# Mutating a helical minibinder against a bacterial RidA family protein

The target was a RidA family protein from bacteria.

Target sequence: MLKKEFLNPHPMGFTNTVVCSNNGTKTIFVSGQVGYADGRVGESFEEQAQMAYANLVRELESAGASVNDVVKLNTYVVDLDRDKSKANRQAKDRYFSQNDQPASTMIGVSALVMKELLIEVEATAMMND

Starting binder sequence: PLTPTEQEVIKQAKIVAEKLEELQKAGEDYDRAEILYLFAVFDLQRAIGIMKRDNAARRRAGL

All structures and effects on binding here were computed, reflecting a prediction model's judgment of the interface rather than any measurement.

## Helix 2 and the target's loops

Round 1 made R32I+F39I+A40F in the binder's second helix, and the variant ranked far lower than the starting design. It could not be placed confidently on the target. Binder F39 had nestled among target H10, M12, V34, Y36 and L117, while binder R32 formed a salt bridge with target E116 and A40 grazed Y36. Isoleucine may have filled the phenylalanine's largely hydrophobic pocket poorly, though the three mutations were not separated.

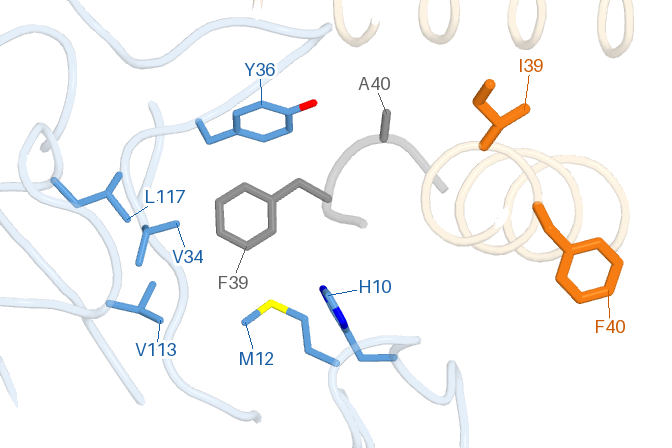
F39I+A40F laid onto the earlier pose, with old side chains gray, new ones orange, and target residues including M12, V34 and Y36 blue. The close-ups each come from a single predicted structure, whose polar contacts are dashed; the text goes by what most predictions agree on, which may be fewer bonds.

In round 2, K19R+I35K+V41L underperformed badly in silico, again without a reliable pose. Binder I35 had rested against target V113 and M114, a greasy surface where lysine's charge would probably be costly. The conservative mutations could also have mattered, since binder K19 had hydrogen-bonded to the backbone of target G39, and binder V41 had touched target P11.

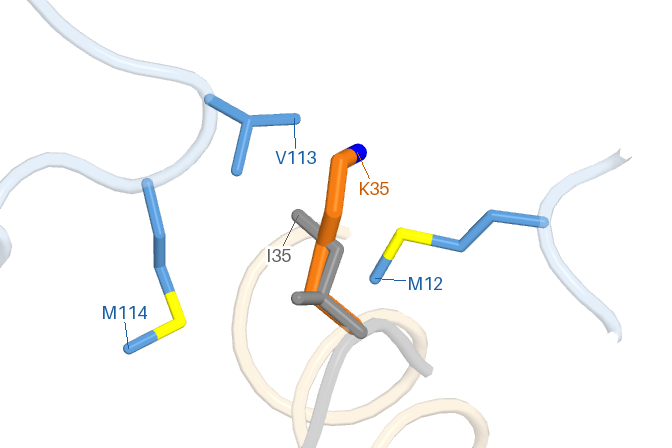
I35K beside target M12, V113 and M114.

L38Q+A40L, in round 3, was predicted to bind more weakly. Binder Q38 still lay against target P11 and M12, but offered those nonpolar residues an amide. The larger L40 only brushed target Y36 and G39, and binder K19 lost its hydrogen bond to G39. Either disturbance could explain the decline.

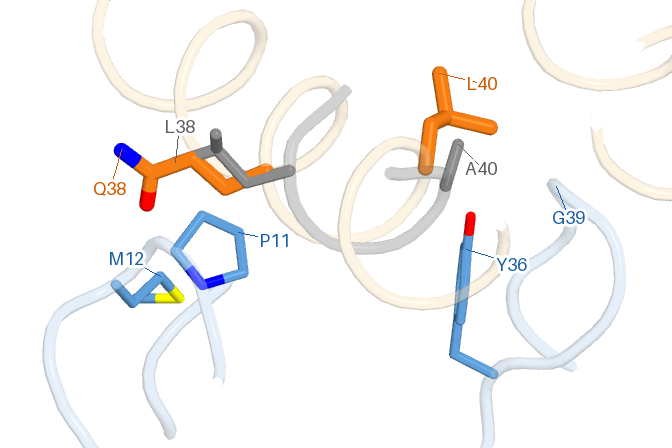
L38Q+A40L with target P11, M12, Y36 and G39.

Round 4 brought L38I+F42K+R46D, which ranked far lower. No dependable pose emerged, so only the old contacts offered clues. Binder F42 had covered target N8 through P11 and N16, and binder R46 had paired with target E59. Aspartate would replace that attraction with repulsion, a plausible penalty alongside the changes at 38 and 42.

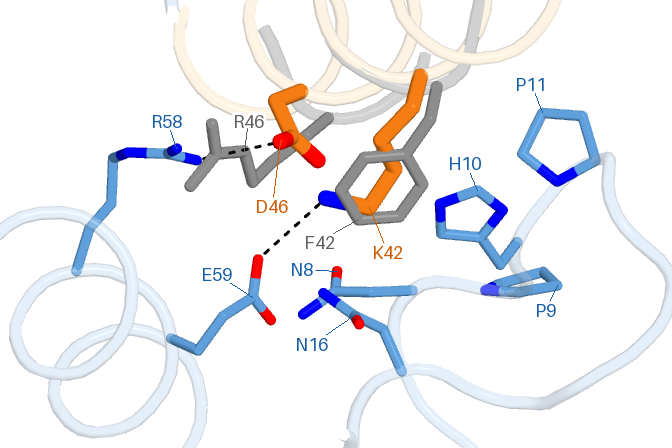
F42K+R46D with target N8 through P11, N16, R58 and E59.

With L38D+F42G in round 5, predicted binding was much weaker and the pose again uncertain. Two hydrophobic side chains that had met target P11 disappeared together, and a carboxylate would probably sit poorly against P11 and M12. This pair alone could not show which mutation cost more.

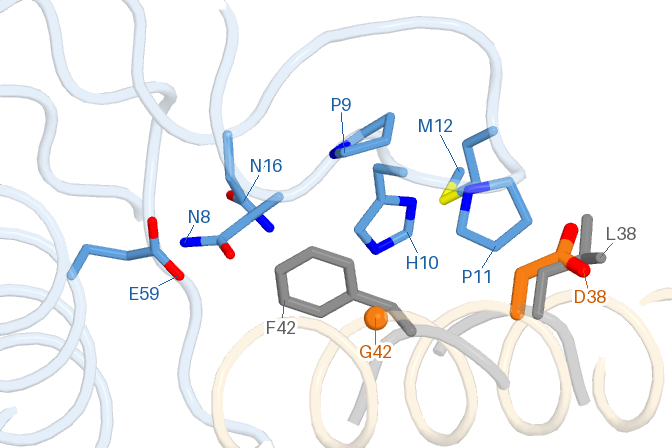
L38D+F42G near target H10, P11, M12 and N16.

Round 6, R32H+F42R, ranked about level with the starting design, which remained the running best. Binder H32 stayed against target M114 and replaced the salt bridge to E116 with a hydrogen bond. Binder R42 reached target F14 and hydrogen-bonded to N16 and the G32 backbone. Meanwhile, binder L38 and V41 let go of target P11, so gains and losses may have cancelled.

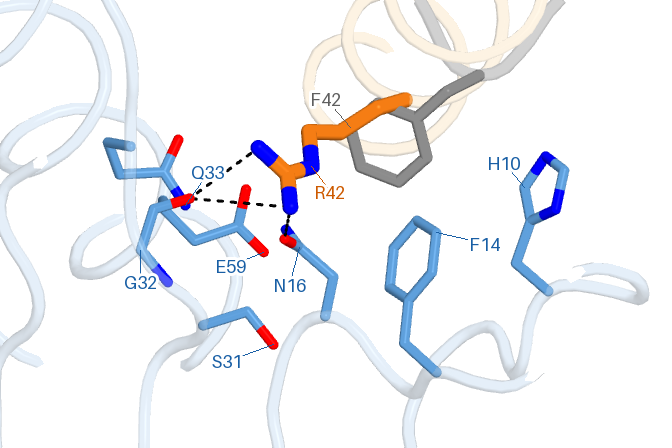
F42R among target H10, F14, N16 and G32.

## Both helices around target Y36 and D38

Round 7 combined I15K+L38Y and underperformed in silico. On helix 1, K15 added a salt bridge and a backbone hydrogen bond to target D38, while binder Y38 kept the leucine's partners, P11 and M12. However, binder K11 no longer packed against target D38, and K19 lost its hold on target G39. The new polar contacts apparently did not repay what was disturbed.

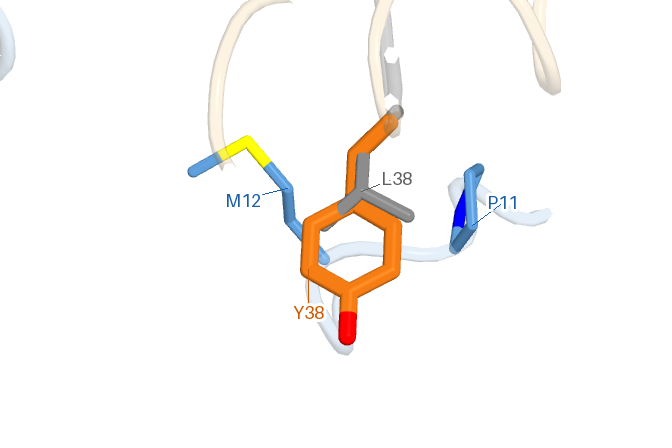
L38Y against target P11 and M12.

In round 8, I15E+F39S ranked far lower, with no trustworthy placement. Glutamate put a negative charge where binder I15 had touched the acidic target D38, and serine removed the ring from the pocket around target V34 and L117. Both were plausible liabilities.

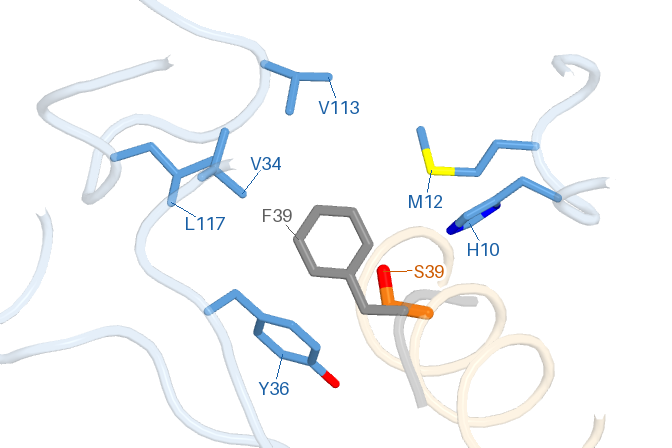
F39S with target H10, M12, V34, Y36 and L117.

Round 9 made F42G+D43Q+G49T, which was predicted to bind more tightly and became the running best. Binder D43 had only skimmed target Y36 and D38. The longer, neutral Q43 lay against Y36 and hydrogen-bonded to both residues' backbones and to target N55. Binder T49, where glycine had made no lasting contact, hydrogen-bonded to target N8 and touched S62. Binder R46 also gained hydrogen bonds to N55, and I50 reached target R58.

Binder G42 scarcely met the target, so the gain probably came from these new contacts, though no single mutation could be credited. Glycine's acceptability here also made L38D the likelier culprit in round 5.

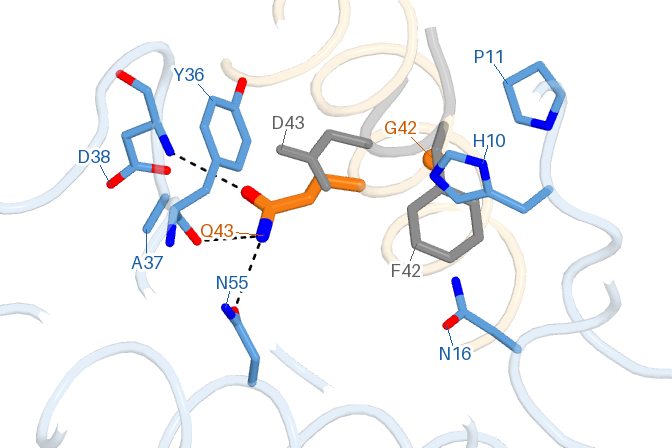
F42G+D43Q with target H10, P11, Y36, D38 and N55.

## Helix 2 and the target's helix

I15V+K19A+I50L, in round 10, ranked far below the new running best. Binder V15 still touched target D38, but A19 could not replace the lysine's contacts with target G39. Binder L50 kept target E61 and S62 while losing R58, and Q43 lost its bond to the D38 backbone. As in rounds 3 and 7, a lower rank accompanied loss of the K19 hydrogen bond, suggesting that it mattered.

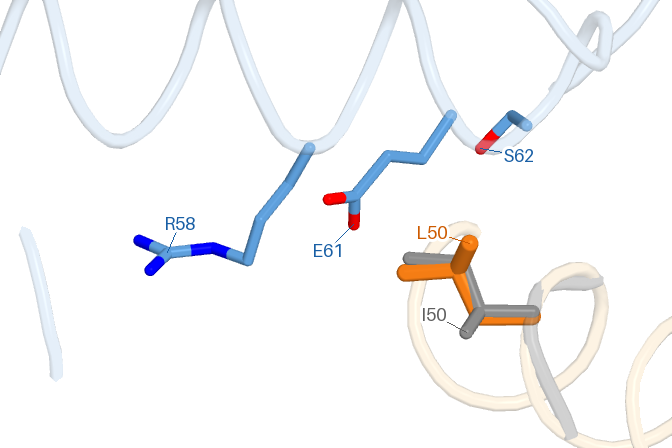
I50L beside target R58, E61 and S62.

Round 11 tried I15Y+F39S+I50R and underperformed severely in silico, yielding no credible pose. Serine again replaced the pocket-filling ring, while arginine put a positive charge where binder I50 had touched target R58. The tyrosine's part could not be read.

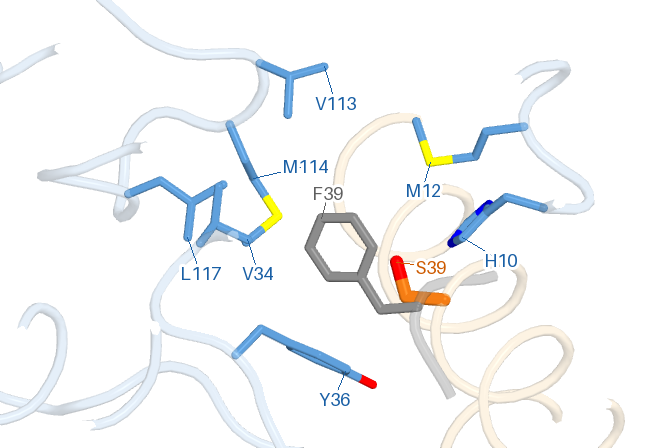
F39S amid target M12, V34, Y36, M114 and L117.

Round 12's F39M+Q43D+I50N was predicted to bind much more weakly, and its placement was unresolved. Methionine is hydrophobic but lacks phenylalanine's flat face, aspartate lacks glutamine's hydrogen-bond donor, and asparagine offers less nonpolar surface than isoleucine. Any of these could have contributed.

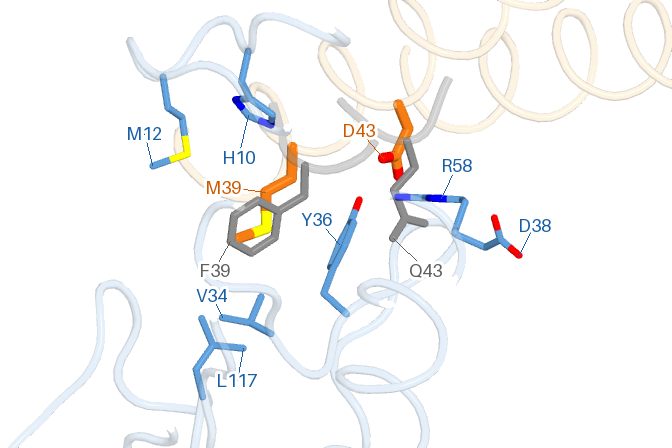
F39M+Q43D with target M12, V34, Y36, D38 and L117.

In round 13, Q43D+Q45M+T49G ranked lower. Binder D43 still touched target Y36 but made none of the glutamine's hydrogen bonds, and G49 only grazed target N8. Binder M45 traded a hydrogen bond to the target's P9 backbone for contact with P11. That hydrophobic contact seemed too little to offset the lost polar network.

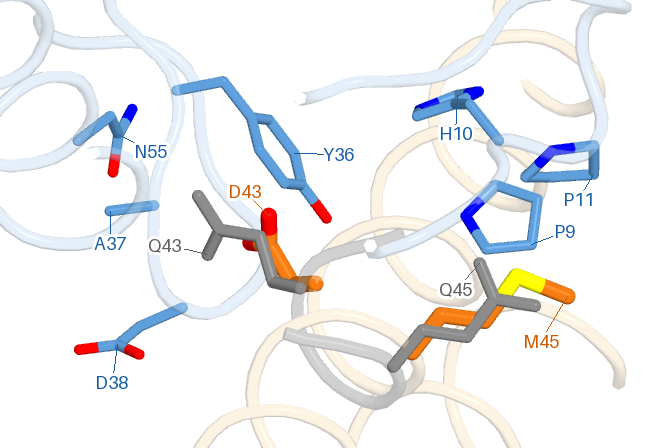
Q43D+Q45M near target P9, P11, Y36, D38 and N55.

## The rim and centre of the interface

Round 14, R32P+G42I, left predicted binding essentially unchanged and was not carried forward. Binder P32 gave up the arginine's contacts with target M114 and E116, while I42 settled against target H10, F14 and N16. As in round 6, binder L38 and V41 left target P11. Either the E116 salt bridge contributed little or the new packing compensated.

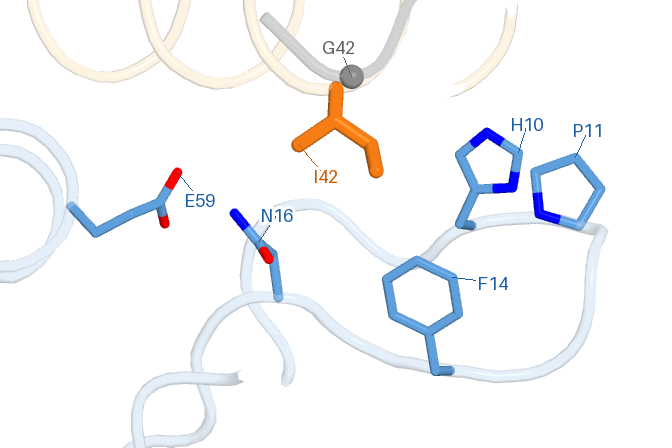
G42I with target H10, P11, F14 and N16.

Q12K+Q43D+R53K followed in round 15 and ranked far lower. Binder K12 turned a hydrogen bond with target D38 into a salt bridge, and K53 hydrogen-bonded to the backbone of target S62, which arginine had leaned on. Yet binder D43 hardly reached the target, and R46 lost its bond to the target's N55 backbone. Every variant restoring D43 had now ranked lower, implicating it without isolating it.

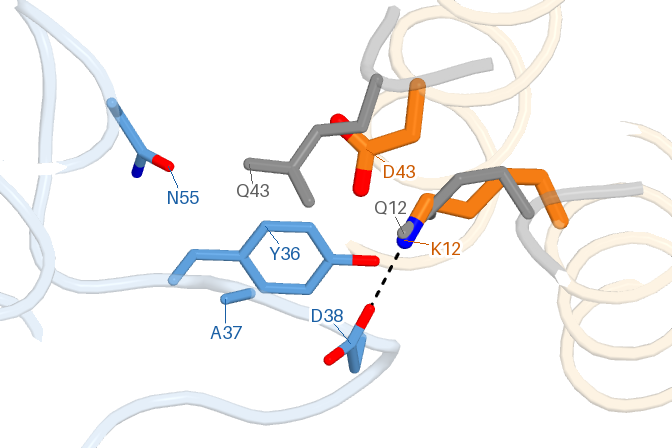
Q12K+Q43D beside target Y36, A37, D38 and N55.

In round 16, Q45R+R53K performed about the same in silico, so the running best stood. Binder R45 preserved the hydrogen bond to the target's P9 backbone, and K53 preserved contact with target S62. Long polar side chains seemed interchangeable here, even though binder I50 slipped off target R58.

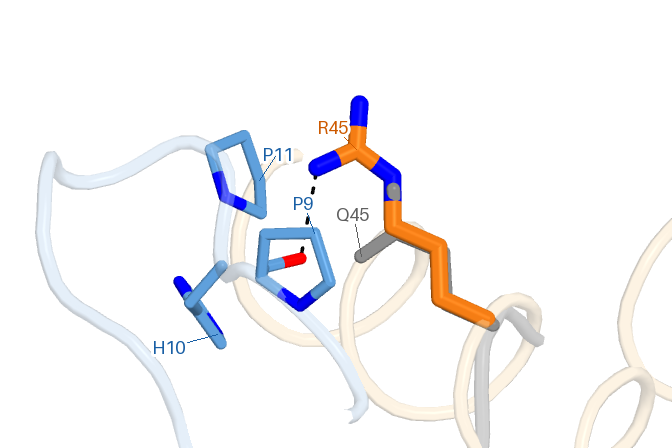
Q45R next to target P9, H10 and P11.

Round 17 made L38F+F39L+I50V, and predicted binding was much weaker. Binder F38 added packing and a backbone hydrogen bond with target H10. However, L39 retained only target V34 and Y36, losing M12 and L117, and V50 retained only target S62. Staying hydrophobic was apparently insufficient when the side chains no longer spanned their sites.

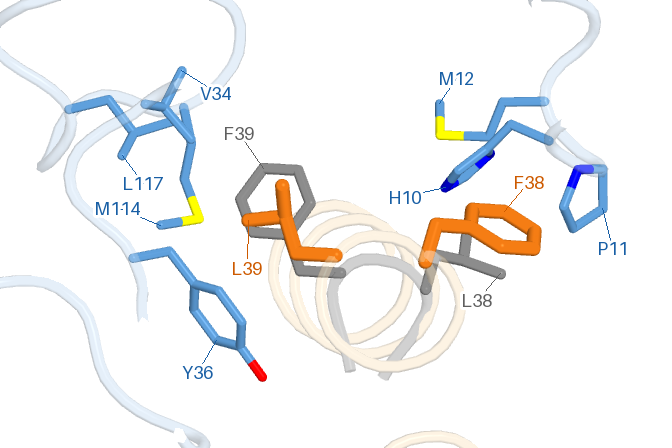
L38F+F39L among target H10, P11, M12, V34, Y36 and L117.

Round 18 introduced Q12R+R46T, which outperformed the running best in silico and replaced it. Binder R46 had formed a salt bridge with target E59 but sat near the positive R58. Threonine held E59 through packing and a hydrogen bond without that repulsion, though it gave up the bonds to target N55. Binder L36 gained a backbone hydrogen bond to target Y36, and binder E8 no longer lay close to target D38.

Binder R12, however, lost the glutamine's bond to D38 and itself approached R58, while Q43 lost its bond to the D38 backbone. These mixed changes only partly explained the improvement.

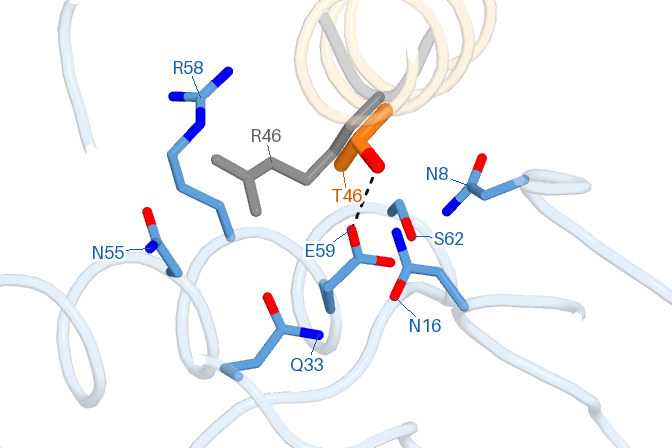
R46T with target N55, R58, E59 and S62.

## The assembled interface

The best design overall came from round 18 and carried Q12R+F42G+D43Q+R46T+G49T. It ranked far higher than the start, with a confidently predicted interface.

Final binder sequence: PLTPTEQEVIKRAKIVAEKLEELQKAGEDYDRAEILYLFAVGQLQTAITIMKRDNAARRRAGL

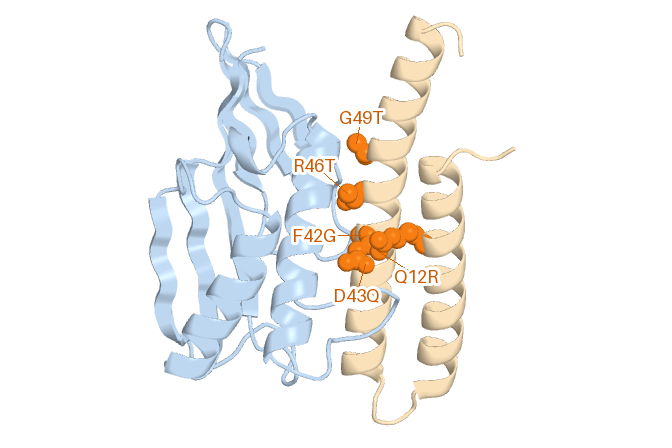
The whole final complex, with the target pale blue, the binder pale orange and side chains that differ from the start as orange spheres.

The predictions favored a hydrophobic centre on helix 2, with binder F39 spanning target M12, V34, Y36 and L117, I35 and L36 against target M114, and L38 and V41 over target P11. Further along, they favored neutral hydrogen-bonding side chains: Q43 toward target Y36 and N55, T46 toward E59, and T49 toward N8. Binder I50 against the target's helix and K19 reaching the G39 backbone also appeared worth keeping, whereas positions 32, 42, 45 and 53 tolerated some variety.

Because mutations always came in groups, the warnings remain inferences. The predictions disfavored replacing the ring at binder position 39, putting charged or polar residues at 35 or 38, introducing acids at 15, 43 or 46 near target D38 and E59, and adding contacts at the expense of the K19 hydrogen bond.